Biochemist: The target is murein peptide ligase (UDP-N-acetylmuramate:L-alanyl-gamma-D-glutamyl-meso-diaminopimelate ligase).

Target sequence: MHIHILGICGTFMGSLAILARAKGHKVTGSDANVYPPMSTLLENQGIELIEGYDPQQLEPAPDMVIIGNAMTRGNPCVEAVLEKGLPYTSGHNVT

Starting nanobody, numbered sequentially: QWQLVESGGGLVQAGGSLRLSCTASGFTSPGILMGWYRQTAGNEREWVALISIDGETDYADSVKGRFTISRDNAKNTVYLQMNSLKPEDTAVYYCTAIEIGYPYTATVYWGQGTPVTVSS

Backbone model:
């Protein structure tokens, strides 16, 4: 399953990404602030990172988007998820 | 090296409560993430609750409002307080934790599991 995480570089979301990767999912994600140490940790786990929220990162569409707890309406990727009807969950409802 | 040891499982009547504990040993720092999964016969492990080192939590919808996860970083222990238990909560409960190692490695650990049976 391809999981894409918005706000992936926070402690909770980054840790969730590591768990998803350990379960054998393909994990990608983006954050406004992509820098060490979290970025290096995630990349070492085989997690692909994108700096910024250009909606083009949602092409091709992931199987699931996890919207991090700090994400709000108005974020370009959040809006694109809603407009395209992509499957998503919040950080409070991780499956 | 980390070891995760779960305790607190057992048999309880519906509507009752249990508190699960999981202690990490053989480590130099608290886990960056700790939490609980559960597994019923013939199914994959399913997420129950997670807590980060800085105290951020999340829960599966099926347990929200009934279960509370907490941790004691000084003891490297994670707890799951399970209230208002239902027969559908019957499962083997597994502790998980992520250890961060030098120089930017992460290792996911699992406990052996503790059985919980909720009778009607």
């Amino acid at each position: 399953m391809h999981i894409h995480i918005l706000g992936i570089c926070g402690t909770f979301m980054g840790s969730l990404a590591i768990l998803a990767r350990a379960k054998g999912h393909k994990v990608t994600g983006s954050d406004a602030n992509v820098y060490p140490p979290m970025s290096t940790l995630l990349e070492n786990q085989g997690i692909e990172l994108i700096e910024g929220y250009d909606p083009q990162q949602l092409e091709p569409a992931p199987d699931m988007v996890i919207i991090g707890n700090a994400m709000t309406r108005g974020n370009p990727c959040v809006e694109a998820v809603l407009e395209k009807g992509l499957p998503y969950t919040s950080g409070h409802n991780v499956t | 090296q980390w070891q995760l040891v779960e305790s607190g499982g057992g048999l309880v009547q519906a509507g009752g409560s249990l508190r699960l504990s999981c202690t990490a040993s053989g480590f130099t720092s608290p886990g960056i993430l700790m939490g609980w999964y559960r597994q019923t016969a013939g199914n994959e492990r399913e997420w129950v609750a997670l807590i980060s080192i800085d105290g951020e939590t999340d829960y599966a919808d099926s347990v929200k409002g009934r279960f509370t996860i907490s941790r004691d970083n000084a003891k490297n222990t994670v707890y799951l307080q399970m209230n208002s238990l239902k027969p559908e909560d019957t499962a083997v409960y597994y502790c998980t934790a992520i250890e961060i190692g030098y120089p930017y490695t992460a290792t996911v650990y699992w406990g052996q599991g503790t059985p919980v049976t909720v009778s009607s």

Every structure here, and every gain, loss or tie, is computed rather than measured.

What does mutating nanobody Val108 to Leu in CDR3 do?

Structural biologist: Predicted affinity falls. Val108 touches the target's Leu19 and Ala22, while Leu keeps only Leu19, so the longer side chain seems to fit this helix less well. The starting design remains our reference, the best so far, on which each mutant is built.

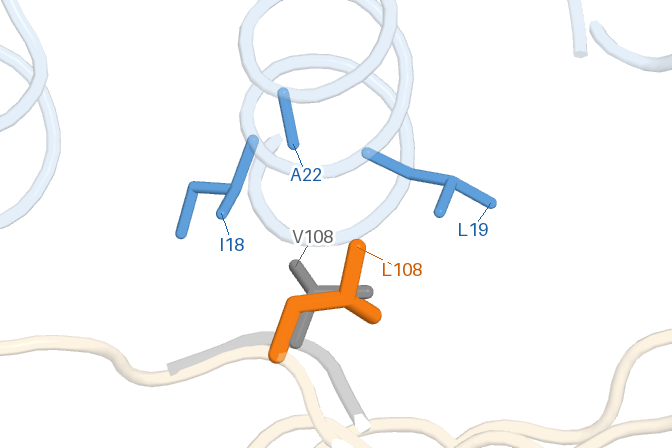
Val108 to Leu, with the old side chain gray, the new one orange, and target Ile18, Leu19 and Ala22 blue. Throughout, dashed lines are the polar contacts of just the one model drawn; the text goes by what most predictions agree on, which may be fewer bonds.

Biochemist: And Thr57 to Trp in CDR2?

Structural biologist: It ranks better and becomes the reference. Both Thr and Trp merely graze target Phe12, so the contacts don't explain the gain.

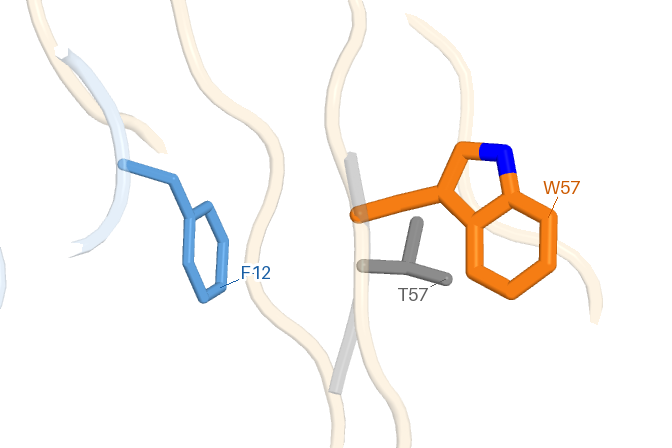
Thr57 to Trp, with target Phe12.

Biochemist: What about Gly31 to Leu in CDR1 with Pro103 to Asn in CDR3?

Structural biologist: Predicted affinity rises, and both are carried forward. Neither old residue has a lasting target contact, nor does Leu31, but Asn103 makes a backbone hydrogen bond to target Asn44. Replacing proline frees a backbone NH and may relax the loop, though neither mutation can be credited alone. Elsewhere, nanobody Trp47 gains target Leu16 and nanobody Glu56 bonds to target Phe12's backbone, while Asp58 and Val108 let go of target His92 and Ala22, respectively.

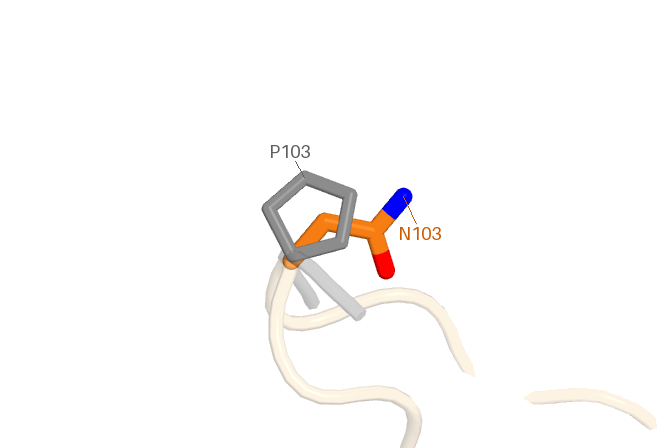
Pro103 to Asn, with no target residue near enough to draw.

Biochemist: How about Glu56 to Asn in CDR2 and Ile100 to Tyr in CDR3?

Structural biologist: The modelled interaction gets much weaker. Asn56 still lies against target Phe12 but loses the hydrogen bond to its backbone, perhaps for lack of reach. Tyr100 meets target Leu41 as Ile did, while nanobody Trp47 loses target Leu16 and Gly91. Either mutation could be responsible.

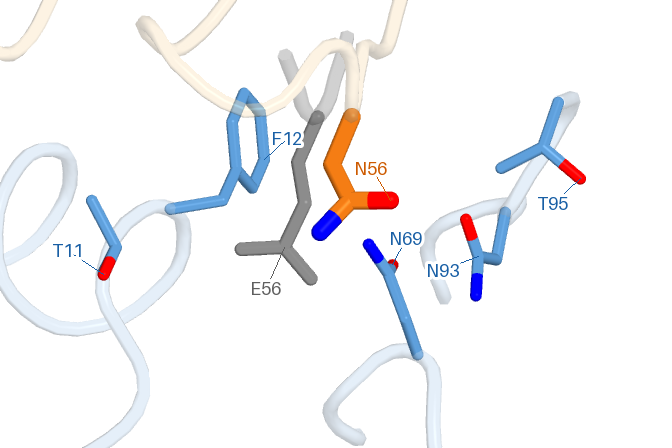
Glu56 to Asn, with target Thr11, Phe12 and Asn69.

Biochemist: Trp57 to Ile, together with Ile98 to Val in CDR3?

Structural biologist: That mutant ranks far worse. Position 57 still only brushes target Phe12. Ile98 spans target Ser15, Ile18 and Leu19, whereas Val, a carbon smaller, reaches only Leu19. Poorer coverage of that helix is a plausible cause, although the favorable Trp57 is also gone.

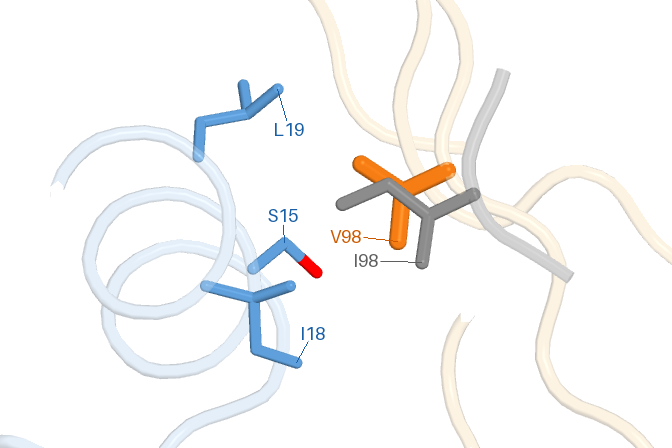
Ile98 to Val, with target Ser15, Ile18 and Leu19.

Biochemist: What happens with Ser52 to Leu in CDR2?

Structural biologist: By the model, it is far less likely to bind. Ser52 sits against target Phe12, and with Leu the nanobody cannot be placed reliably. There may be room only for a small side chain.

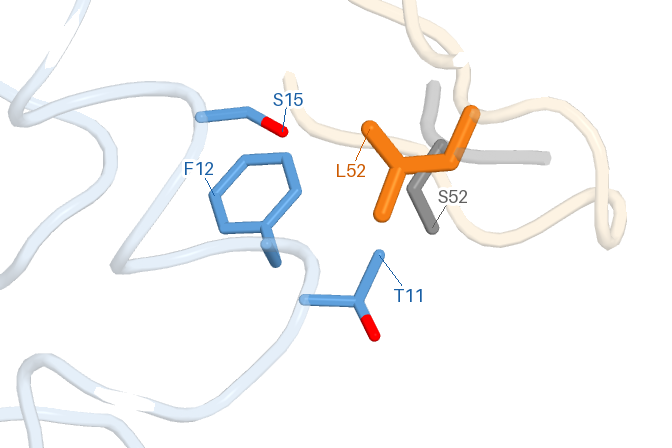
Ser52 to Leu, with target Thr11, Phe12 and Ser15.

Biochemist: And Ile98 to Asn with Asn103 to Gln?

Structural biologist: Predicted affinity falls sharply, and no dependable complex emerges. In the reference, Ile98 covers target Ser15, Ile18 and Leu19, and Asn103 has its backbone bond to target Asn44. I suspect a polar amide at 98 suits that largely hydrophobic patch poorly, but the pair doesn't isolate it.

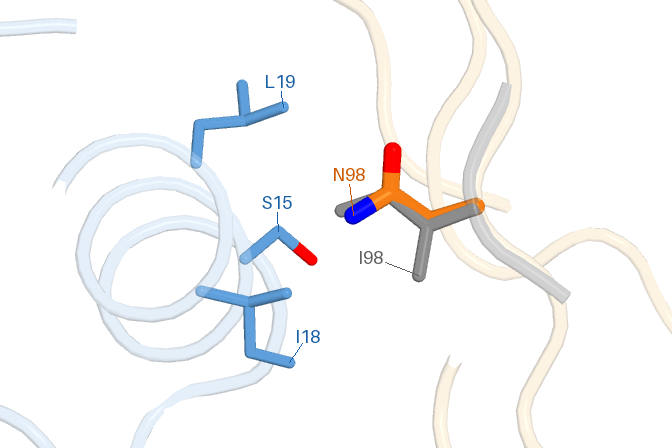
Ile98 to Asn, laid onto the reference's pose, with target Ser15, Ile18 and Leu19.

Biochemist: What of Asp58 to Ala in CDR2 plus Thr105 to Asp in CDR3?

Structural biologist: Together they are expected to hurt badly. Asp58 rests on target Phe12, and Thr105 skims target Leu41, Asn44 and Gln45. The mutant's placement is too uncertain to show whether removing one carboxylate or adding the other matters more.

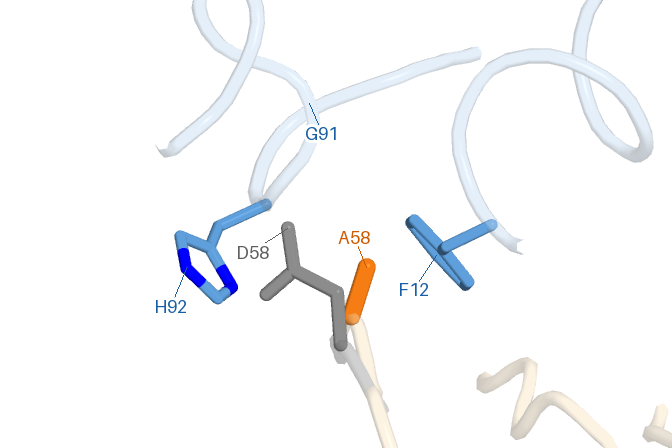
Asp58 to Ala, with target Phe12, Gly91 and His92.

Biochemist: How does Asp58 to Glu fare?

Structural biologist: It ranks far worse. Glu keeps target Phe12, adds Gly91 and His92, and hydrogen-bonds to the latter's backbone. However, nanobody Ile32 loses target Thr11, and nanobody Tyr37 loses its packing and hydrogen bond with target Thr95. The extra methylene may buy local contacts by shifting the rest of the interface.

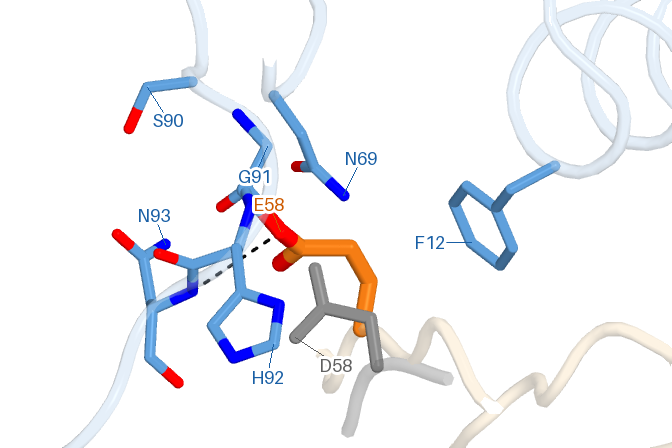
Asp58 to Glu, with target Phe12, Gly91 and His92.

Biochemist: Ile32 to Phe in CDR1, with Tyr104 to Phe in CDR3?

Structural biologist: The modelled interaction weakens greatly. Phe32 keeps target Thr11 and adds Met38, and Phe104 retains tyrosine's contacts with target Pro37, Thr40 and Asn44. The cost may lie in the nanobody framework: despite gains elsewhere, Tyr37 loses target Thr95, and Glu44 loses its salt bridge to target Lys23.

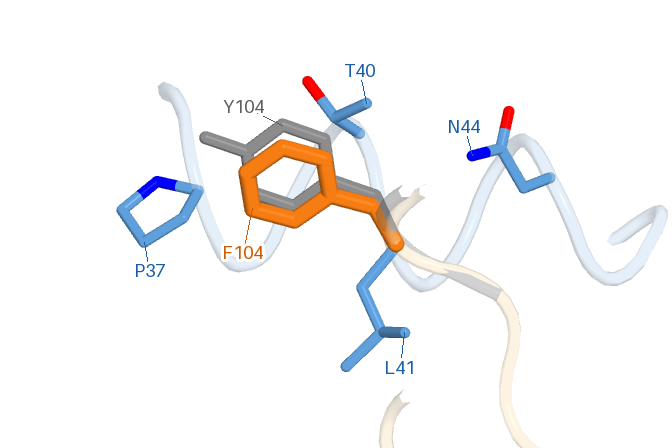
Tyr104 to Phe, with target Pro37, Thr40, Leu41 and Asn44.

Biochemist: And Asp58 to Phe?

Structural biologist: Binding becomes far less likely, by the model. Asp touches target Phe12, but an aromatic ring in its place yields no trustworthy arrangement. Since Glu also fares badly, both short length and charge may matter here.

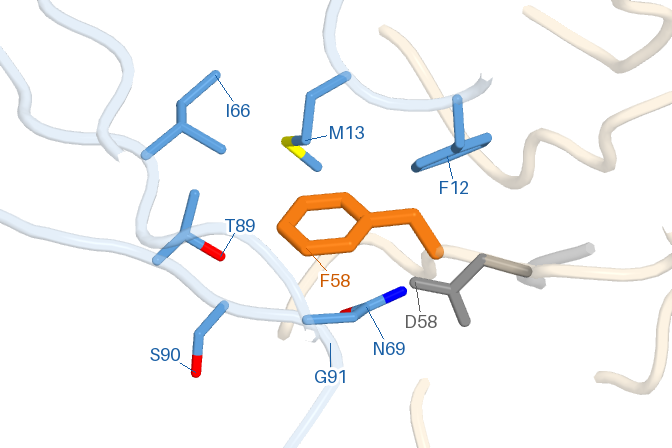
Asp58 to Phe, with target Phe12, Met13, Asn69 and Gly91.

Biochemist: What do Ile100 to Val and Tyr104 to Ile do?

Structural biologist: The modelled interaction gets stronger, and this mutant becomes the reference. Val100 keeps target Leu41. Ile104 trades target Pro37 for Leu41, retaining Thr40 and the backbone bond to Asn44, and nanobody Thr105 settles against that same asparagine. Compact aliphatic side chains may fit this helix better, outweighing some lost contacts with target Thr11 and Phe12. The credit belongs to the pair.

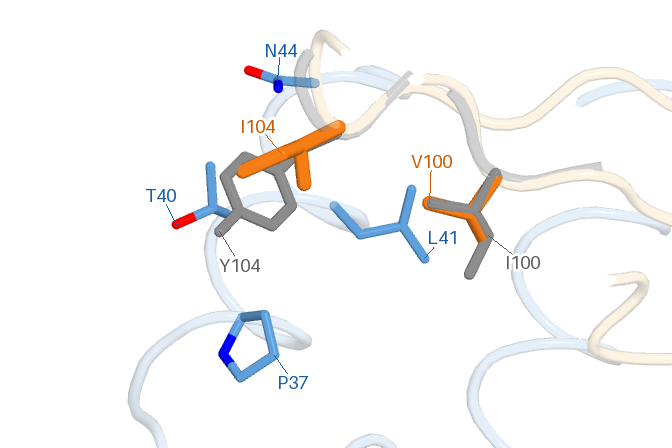
Tyr104 to Ile and Ile100 to Val, with target Pro37, Thr40, Leu41 and Asn44.

Biochemist: How about Ala106 to Phe in CDR3?

Structural biologist: Predicted affinity drops steeply. Ala106 nestles against target Ile18 and Gln45, with a backbone hydrogen bond to the latter. Phe leaves the binding mode unresolved, probably because its ring cannot fit where a methyl does.

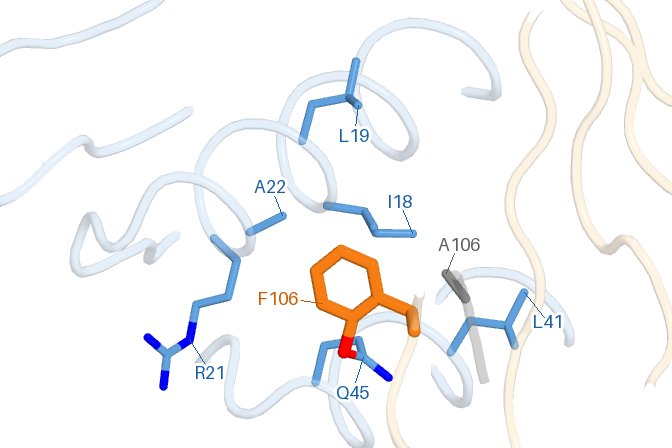
Ala106 to Phe, with target Ile18, Leu41 and Gln45.

Biochemist: Leu33 to Met in CDR1, with Ile51 to Thr in CDR2?

Structural biologist: This ranks far worse. Leu33 bridges target Phe12, Ser15 and Leu19, but Met misses Leu19. Thr51 loses isoleucine's faint touch on target Phe12, and nanobody Trp47 loses target Leu16 and Gly91. Regained CDR2 contacts with target Thr11 and Phe12 apparently don't compensate.

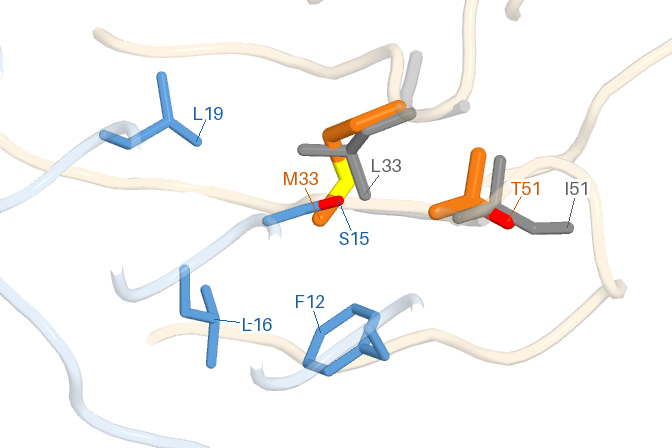
Leu33 to Met and Ile51 to Thr, with target Phe12, Ser15, Leu16 and Leu19.

Biochemist: And Leu33 to Ile with Asn103 to Met?

Structural biologist: They are expected to hurt considerably. Met103 makes a backbone bond to target Asn44, which Asn103 only grazes in the current reference. But Ile33 loses target Leu19, as Met33 does, and nanobody Trp47 loses target Leu16. Leucine's shape seems important at 33, though both its replacements come with another mutation.

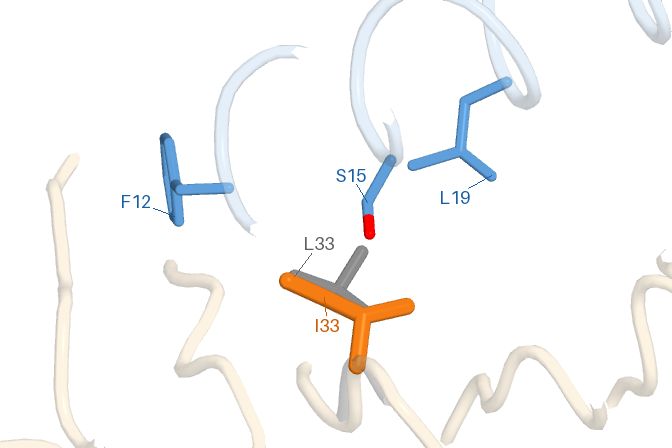
Leu33 to Ile, with target Phe12, Ser15 and Leu19.

Biochemist: What about Thr105 to Asn with Ala106 to Ser?

Structural biologist: Predicted affinity falls a long way. Asn105 replaces packing against target Asn44 with a hydrogen bond. Ser106 keeps target Ile18, shifts its other packing from Gln45 to Leu41, and adds a hydrogen bond to Gln45. Nanobody Trp47 again loses target Leu16. The new bonds may not repay the cost of stripping water from polar groups.

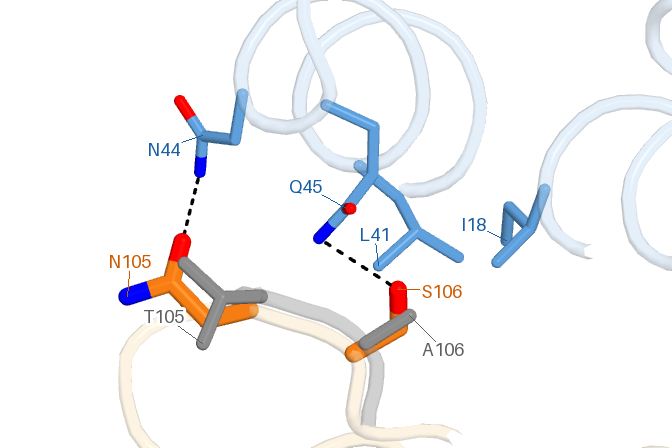
Ala106 to Ser and Thr105 to Asn, with target Ile18, Leu41, Asn44 and Gln45.

Biochemist: And Thr105 to Tyr?

Structural biologist: It ranks about the same, so the reference keeps Thr. Both lean on target Asn44, suggesting that the ring is accommodated but adds little.

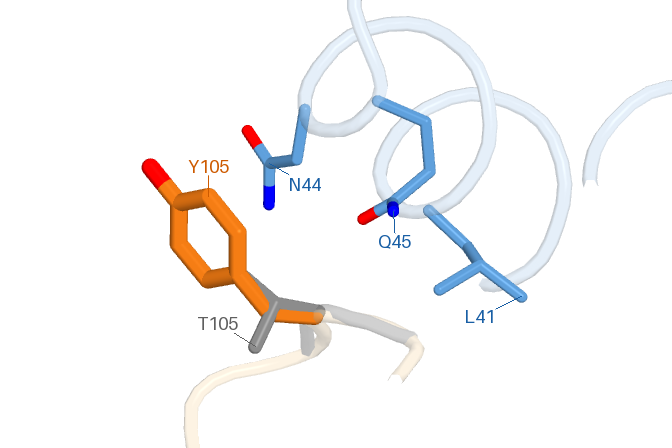
Thr105 to Tyr, with target Leu41, Asn44 and Gln45.

Biochemist: How does Ile32 to Pro with Thr105 to His fare?

Structural biologist: The modelled interaction is much weaker. Ile32 lightly touches target Thr11, Ser15, Ile18 and Leu41, and Pro brushes only Thr11 and Ser15. His105 gives up target Asn44 and just skims Leu41 and Gln45, while nanobody Trp47 loses target Leu16 and Gly91. Proline may distort CDR1, but the effects can't be separated.

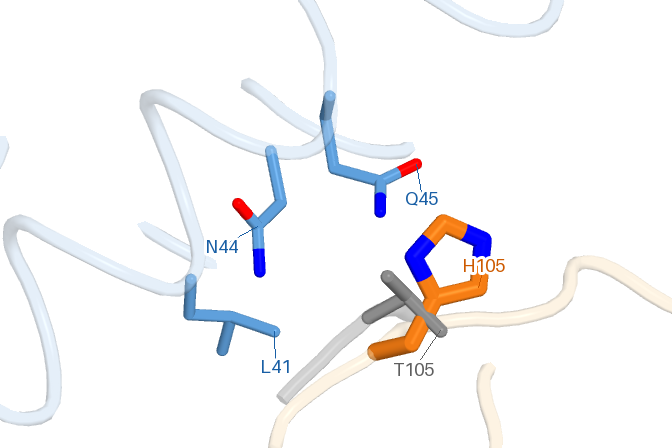
Thr105 to His, with target Leu41, Asn44 and Gln45.

Biochemist: Which design is best overall?

Structural biologist: The one carrying Gly31 to Leu, Thr57 to Trp, Ile100 to Val, Pro103 to Asn and Tyr104 to Ile. It ranks far better than the start, and its interface is confidently predicted.

Its sequence: QWQLVESGGGLVQAGGSLRLSCTASGFTSPLILMGWYRQTAGNEREWVALISIDGEWDYADSVKGRFTISRDNAKNTVYLQMNSLKPEDTAVYYCTAIEVGYNITATVYWGQGTPVTVSS

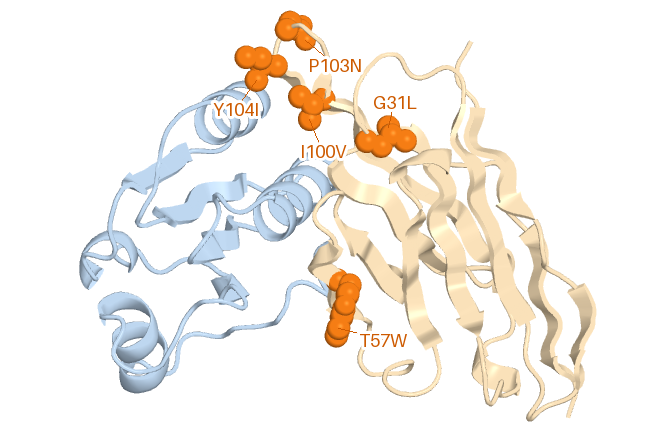
The final complex, with the target pale blue, the nanobody pale orange, and side chains that differ from the start as orange spheres.

Biochemist: So what does this target want from a binder?

Structural biologist: The predictions favor closely fitted aliphatic side chains on its helices: nanobody Leu33, Ile98 and Val108 around target Leu19, Val100 and Ile104 on target Leu41, and little Ala106 against target Ile18. Backbone hydrogen bonds tie CDR3 to target Asn44 and Gln45, and nanobody position 105 accepts Thr or Tyr.

Around target Phe12, they favor small Ser52 and short, acidic Asp58 in the nanobody, with Trp57 and Glu56 alongside. The framework takes part too, with Trp47 on target Phe12 and Leu16, Tyr37 bonded to target Thr95, and Glu44 paired with target Lys23.

They disfavor bulk at nanobody positions 52 and 106 and replacement of Asp58. Less certainly, since the evidence comes from paired mutations, they disfavor reshaping Leu33 or making Ile98 smaller or polar. They also argue against adding local hydrogen bonds at the expense of packing elsewhere.